User: Here is the target, a DUF192 domain-containing protein from a Chloroflexota bacterium: MHTGKLQRQGAPEPLLTQVSWCDRFFCKLAGLMFRVRLDDGEGLMFVYPTATRANATIHMMFMFMSIATIWMDDDFKVVDKAHAKPWRLAYAPSQPARYVLETHPSLLDQIEIGDQLEFIPS

And here is the starting nanobody, numbered sequentially along its chain: QVQLVESGGGLVQAGGSLRLSCAASGRIPSFNAMGWFRQAPGKEREFVAVVVSSNGRTDYAHSVKGRFTISRDNAKNTVYLQMNSLKPEDTAVYYCAVFWALSRSSPSSYWGQGTQVTVSS

Modelled complex:
């Protein structure tokens, strides 16, 4: 599973420095389940073949920490965000999403719906 | 088919203790989590405590840490909630639940019918 940085399009400074790119079945099985913390700059990006609401819905069973959930369309434009709490059944985006980022709750204050983001592979 | 039966609820004075039990029956994968949620009138159901079958790891809502203890008998598929130092704010219907997941998008969950806990001042 390769990693990269997440930033606002054209920005010099990253929002996250260690984003794991999860486009395969195996990494989607566990996600961040059982974790008690994230490293600085860490995130996990779930990548789907197409933008939908159904695939982009997550549950928080077996999650031991709160996370920020950031939903993005095909162009990495933010379409929704949520503060996802442990042991809650479902968080779904209000719009179709192809990318679901899971990261530190503090990112919620740094991201607005409509923001254009980009992923820079390492 | 999975069924969950809660017991042990009742009326108790503030500062008192209760012990809830929940027995699960039916086909349940060996890797699962069992726990307790509660719902007070006019409020959303909230997480209370959970224990994972495989490693015994527990988690608690902040509001109950240090007062409530969850434990589990895997052989009987039974989970217990020891509730100490009860406060009137703990008054709610307590629901037992069992969960397992094959992916981040496809959880299985089953819920009991609930047991009333009432804490009087």
């Amino acid at each position: 599973m390769h990693t990269g940085k997440l930033q606002r399009q054209g920005a010099p400074e990253p929002l996250l420095t260690q984003v794991s790119w999860c486009d395969r079945f195996f990494c989607k099985l566990a996600g961040l389940m059982f974790r008690v913390r994230l490293d600085d700059g860490e995130g996990l990006m779930f990548v789907y073949p197409t933008a939908t609401r159904a695939n982009a819905t997550i549950h928080m069973m077996f999650m031991f920490m709160s996370i920020a959930t950031i939903w993005m369309d095909d162009d990495f434009k933010v379409v929704d965000k949520a503060h996802a709490k442990p042991w809650r059944l479902a968080y779904a985006p209000s719009q179709p999403a192809r990318y679901v980022l899971e990261t530190h709750p503090s990112l919620l204050d740094q991201i607005e719906i409509g923001d254009q983001l980009e992923f820079i592979p390492s | 088919q999975v069924q969950l039966v809660e017991s042990g609820g009742g009326l108790v004075q503030a500062g008192g203790s209760l012990r809830l039990s929940c027995a699960a029956s039916g086909r349940i994968p060996s890797f699962n989590a069992m726990g307790w949620f509660r719902q007070a009138p006019g409020k959303e159901r909230e997480f209370v405590a959970v224990v994972v079958s495989s490693n015994g790891r527990t988690d608690y809502a902040h509001s109950v840490k240090g007062r409530f203890t969850i434990s589990r008998d895997n052989a009987k598929n039974t989970v217990y909630l020891q509730m100490n130092s009860l406060k009137p704010e703990d008054t709610a219907v307590y629901y037992c639940a069992v969960f397992w997941a094959l992916s981040r998008s496809s959880p299985s969950s089953y819920w009991g019918q609930g047991t009333q806990v009432t804490v009087s001042s």

Where do they meet?

Model: The site is largely hydrophobic loop, including the target's M33, F34, H59, M61, F62, F64 and W87. The nanobody's CDR3 reaches toward target H59 and E102, while CDR2 and the framework surround target W87. All structures and binding effects here are computed predictions, not experimental measurements.

User: The first round makes V50P and V52L in CDR2. What happens?

Model: V50 rests on target W87, and V52 on F62. The pair is predicted to improve binding and becomes the working design. P50 keeps its contact, the longer L52 also reaches target F34, and framework F47 gains target P86. Broader hydrophobic contact may explain the gain.

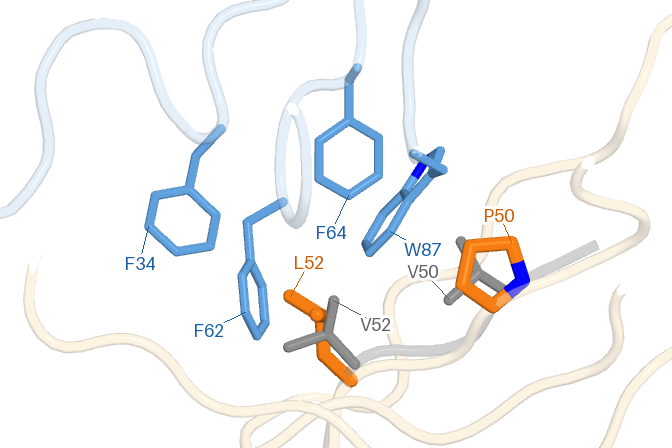
V50P and V52L near target F34, F62, F64 and W87, with old side chains gray, new ones orange and target residues blue. In every panel, a dashed line is a polar contact in that particular model; some don't hold up in repeat predictions, and the text doesn't count them.

User: What about N32G in CDR1 with S109R in CDR3?

Model: N32 only grazes target F62, and S109 target L89. Predicted binding is much weaker, with no reliable placement of the nanobody, so both changes are dropped. Such light contacts don't explain the loss.

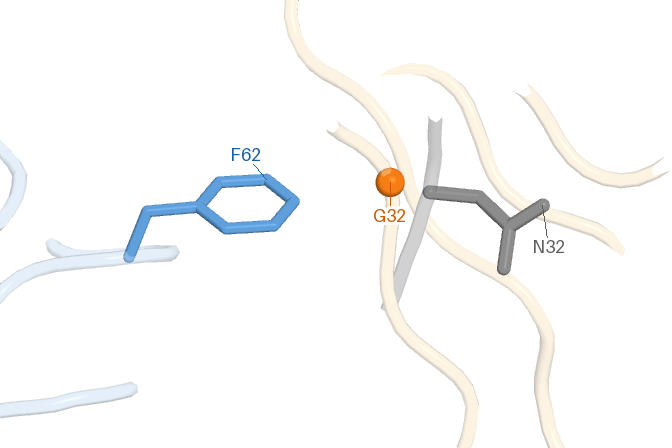
N32G beside target F62.

User: And F31L, P50V and P107Q?

Model: F31 in CDR1 lies against target F34 and F62, P50 against W87, and P107 in CDR3 against H59. This variant is predicted to bind more tightly, and all three changes carry forward. L31 makes no steady contact, V50 still meets target W87, and F47 loses target P86. Q107 spans target H59 and M61; that reach may help, though its contribution isn't isolated.

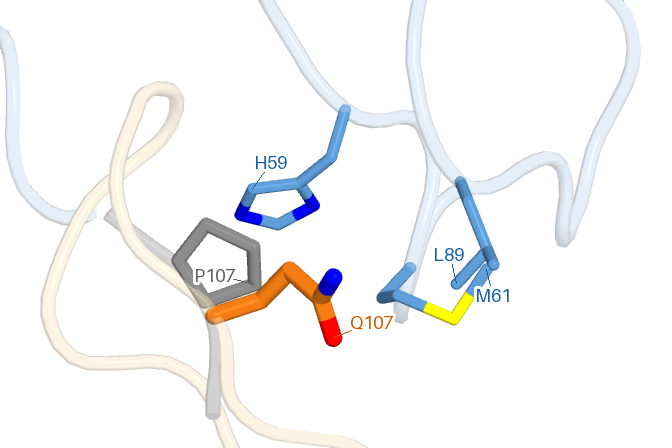
P107Q near target H59, M61 and L89.

User: How do F99V and S103W fare in CDR3?

Model: F99 covers target M61 and L89. S103 touches target L29 and hydrogen-bonds to H59 through its backbone. The calculation strongly disfavors the pair and finds no dependable pose. Valine may cover too little, or tryptophan may crowd the loop.

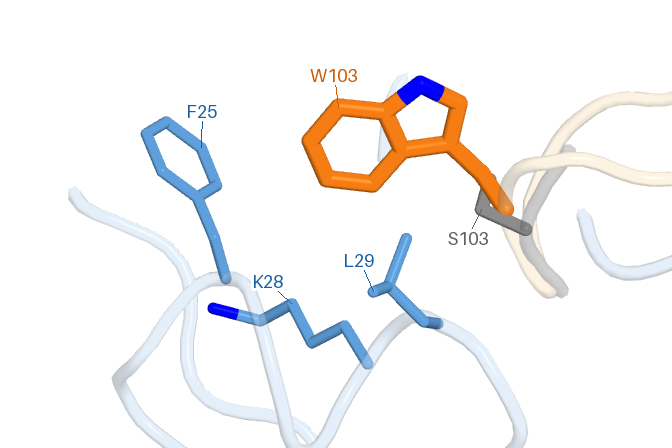
S103W near target F25, K28 and L29.

User: What of R104Q with S105T?

Model: R104 forms a salt bridge with target E102, makes backbone hydrogen bonds with K28, L29 and H59, and lies against A30, M33, F46 and M63. S105 brushes target N55, T57 and H59. These changes are predicted to impair binding severely, leaving the pose uncertain. Glutamine is shorter and neutral, so losing the salt bridge is a plausible cause.

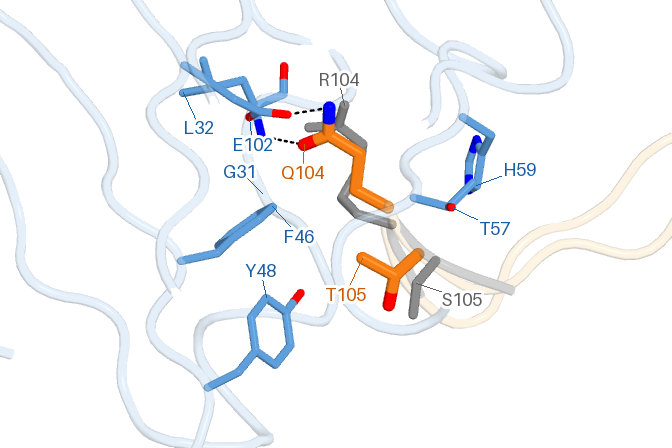
R104Q and S105T among target G31, L32, F46, Y48, T57, H59 and E102.

User: Suppose A33F, R57S and R104Y come together?

Model: A33 in CDR1 touches target F62. R57 in CDR2 hydrogen-bonds to the backbone of target F34 and leans on F64, while R104 pairs with E102. Predicted binding is far weaker, and no convincing complex forms. Tyrosine cannot replace the charge either, though the other changes may also contribute.

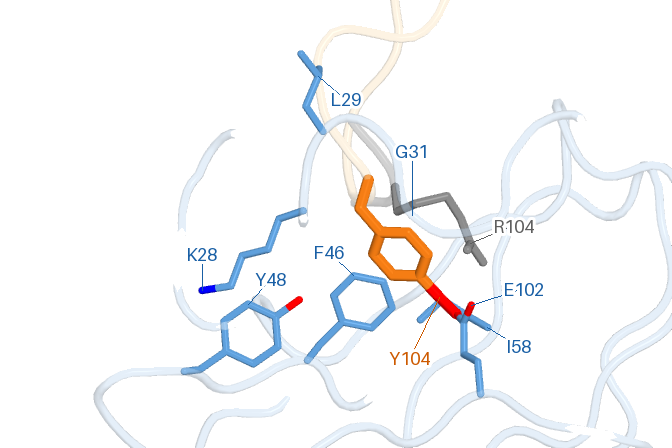
R104Y among target K28, L29, G31, F46, Y48, I58 and E102.

User: What do S103A, S106Y and S109D do to CDR3?

Model: S103 meets target L29 and H59, while S106 skims H59 and S109 skims L89. The variant is predicted to bind much more weakly. A103 keeps only the backbone bond, and D109 has no steady contact. Y106 engages target T57, H59, L89 and A90, but the nanobody shifts: A33 leaves target F62, and framework F37 and F47 leave W87. The new contacts apparently don't repay those losses.

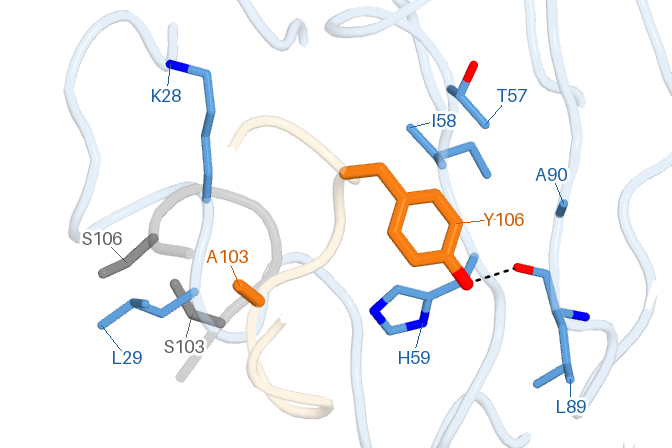
S106Y and S103A near target K28, L29, T57, I58, H59, L89 and A90, with the earlier binder laid onto the new pose.

User: And W100Y with S103F?

Model: W100 in CDR3 has only glancing contact with target F62; S103 sits against L29. The pair is heavily disfavored by the calculation, with no trustworthy pose. A ring at 103 may not fit, or W100 may support the loop's shape.

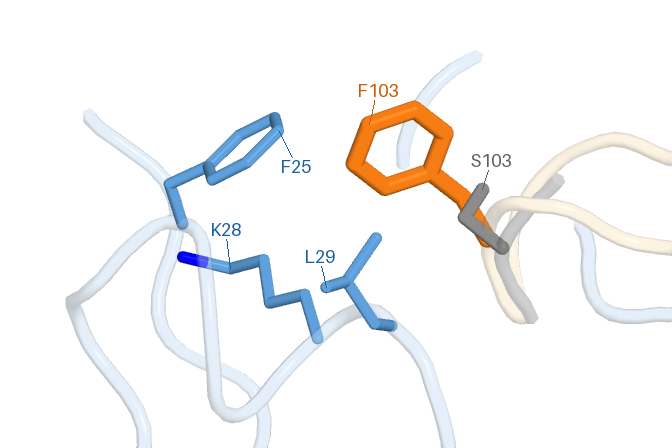
S103F beside target F25, K28 and L29.

User: How about R57D with S103W?

Model: R57 contacts target F34 and F64, and S103 contacts L29 and H59. Predicted binding is again much weaker and the placement unreliable. Besides possible crowding at 103, aspartate lacks arginine's reach and its ability to donate side-chain hydrogen bonds.

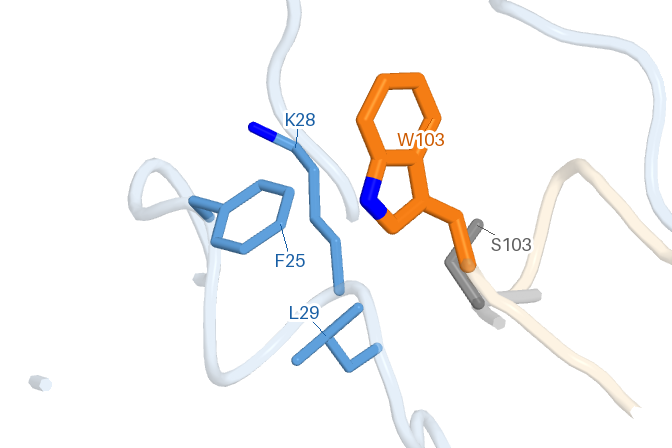
S103W next to target F25, K28 and L29.

User: What follows from S103G and Q107L?

Model: S103 adjoins target L29, and Q107 lies across H59 and M61. Together the changes are predicted to impair binding greatly. L107 keeps both contacts and G103 keeps the backbone bond to target H59. Binder L102 now touches target L29, but R104 loses its bond there and F37 loses target W87. Glycine may loosen the loop.

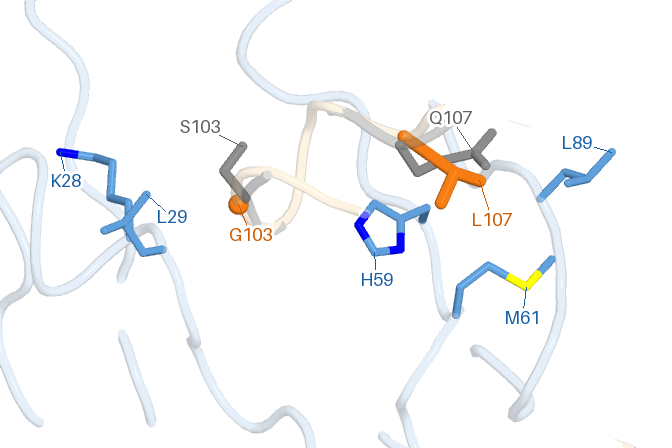
S103G and Q107L near target K28, L29, H59, M61 and L89.

User: What about L52Y and S105N?

Model: L52 nestles among target F34, F62 and F64; S105 lightly touches N55, T57 and H59. This pair is predicted to bind far more weakly, without a credible pose. Tyrosine may be too large for that aromatic cluster, although S105N could also be responsible.

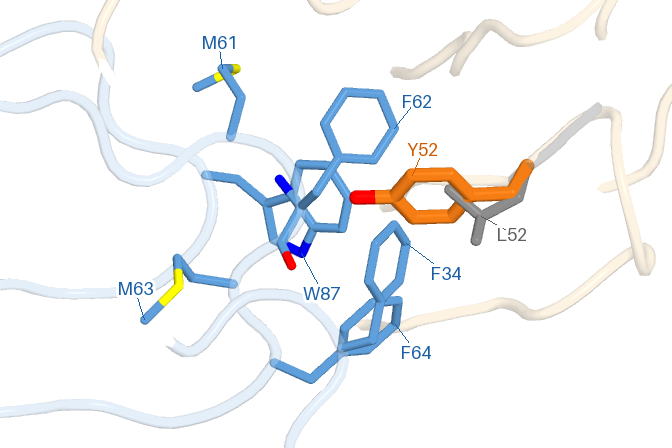
L52Y near target F34, M61, F62, M63, F64 and W87, with the variant laid onto the earlier design's pose.

User: And A101S with S103G?

Model: A101 in CDR3 touches target F62, and S103 touches L29 and H59. Predicted binding is weaker, so the working design stays. S101 adds target M33, and G103 loses L29. S106 gains a backbone bond to target H59, while R104 trades target A30 and M33 for I58. A hydroxyl may suit the greasy patch at 101 poorly, or glycine may unsettle R104.

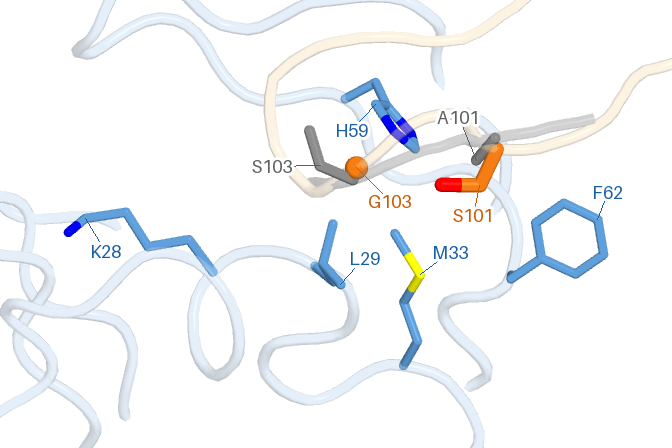
S103G and A101S near target K28, L29, M33, H59 and F62.

User: How do L52V and A101F compare?

Model: L52 contacts target F34, F62 and F64, while A101 reaches only F62. The calculation favors this pair, and it becomes the working design. V52 retains only target F62, and F37 loses W87, but F101 covers both M33 and F62. Its ring may fill that hydrophobic patch well enough to offset the losses.

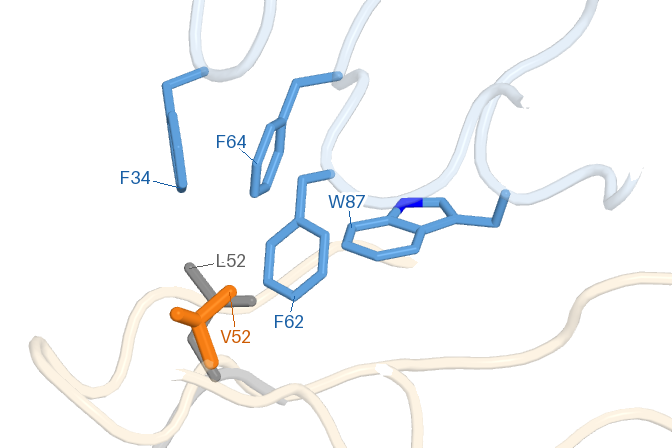
L52V near target F34, F62, F64 and W87.

User: What happens with D59E, F99L and S103R?

Model: D59 in CDR2 hydrogen-bonds to target W87 and touches F64. F99 covers target M61 and L89, and S103 sits by L29. The trio is predicted to impair binding sharply, with no well-defined pose. Arginine may crowd position 103, glutamate may overshoot its partner, or leucine may cover less than the ring.

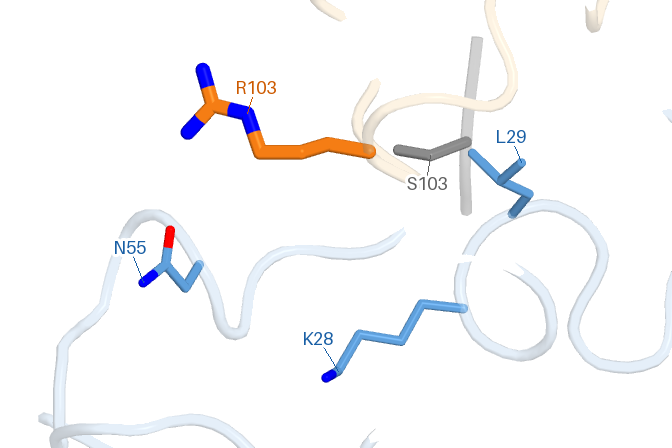
S103R near target K28, L29 and N55.

User: And F99W with S105F?

Model: F99 bridges target M61 and L89, while S105 grazes N55, T57, I58 and H59. Predicted binding is much weaker. W99 keeps only target M61. F105 reaches target F46, Y48, A56 and I58, but R104 loses its backbone-to-backbone bond with H59. The larger rings may distort the loop despite the added contacts.

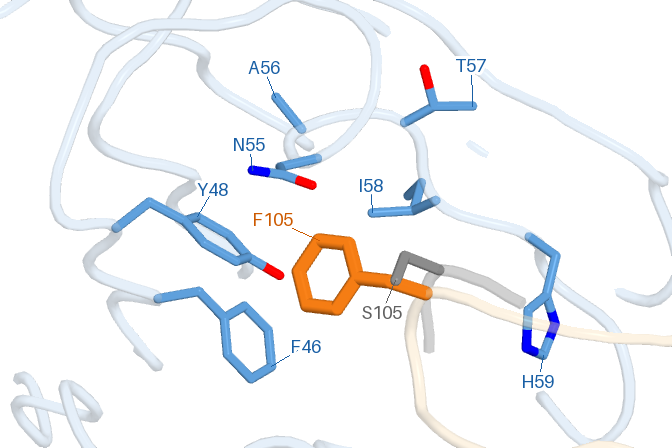
S105F among target F46, Y48, N55, A56, T57, I58 and H59.

User: What about F101P, Q107L and S108A?

Model: F101 lies on target M33 and F62, Q107 on H59 and M61, and S108 has no steady partner. The calculation strongly disfavors the combination. The changed residues keep the same partners, but R57 loses its bond to target F34, D59 loses F64, and R104 loses A30. Proline may reshape CDR3, or glutamine's polar tip may matter.

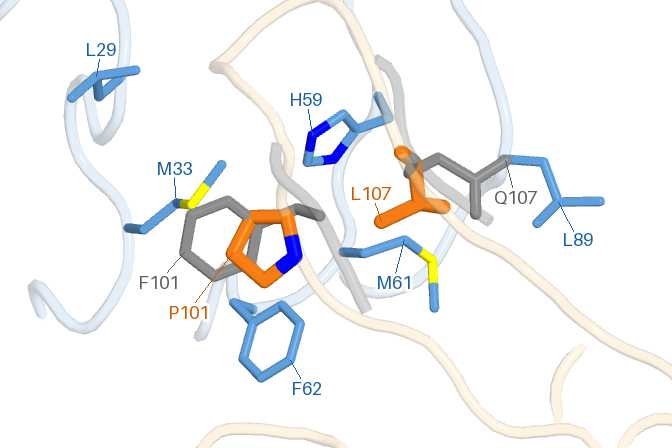
F101P and Q107L near target L29, M33, H59, M61, F62 and L89.

User: Which design is best overall?

Model: The working design from round 13, which carries F31L, A101F and P107Q, with both CDR2 valines restored. It is predicted to bind much more tightly than the start, with a confidently modelled interface.

Its sequence is: QVQLVESGGGLVQAGGSLRLSCAASGRIPSLNAMGWFRQAPGKEREFVAVVVSSNGRTDYAHSVKGRFTISRDNAKNTVYLQMNSLKPEDTAVYYCAVFWFLSRSSQSSYWGQGTQVTVSS

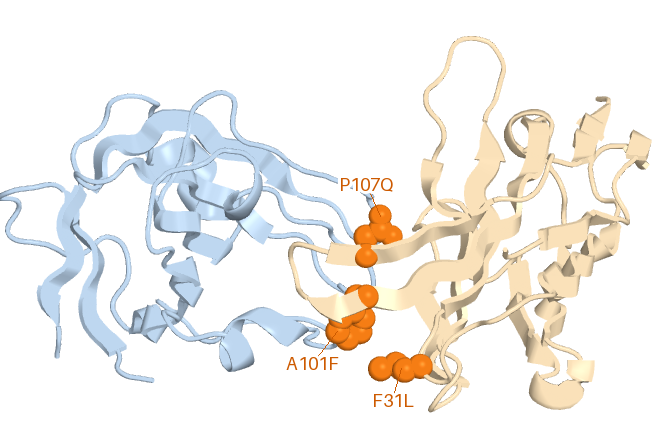
The whole final complex, with the target pale blue, the binder pale orange and side chains that differ from the start as orange spheres.

User: What does this target want from a binder?

Model: The predictions favor a CDR3 built around R104, whose long side chain passes hydrophobic residues to reach target E102 while its backbone bonds to K28, L29 and H59. Around it, they favor phenylalanine at 99 over target M61 and L89, phenylalanine at 101 over M33 and F62, serine at 103 beside L29, and glutamine at 107 across H59 and M61.

Elsewhere, compact A33 and V52 suit target F62, and A33, F47 and V50 sit against W87. R57 and D59 supply hydrogen bonds to target F34 and W87, and framework E44 pairs with target R88.

The calculations argue against replacing R104, F99 or S103, whose every substitution appears in a disfavored variant, and against bulky rings at 52, 105 or 106. Because changes always come in groups, these preferences are inferences. Extra contacts appear worthwhile only when the pose and the bonds around R104 survive.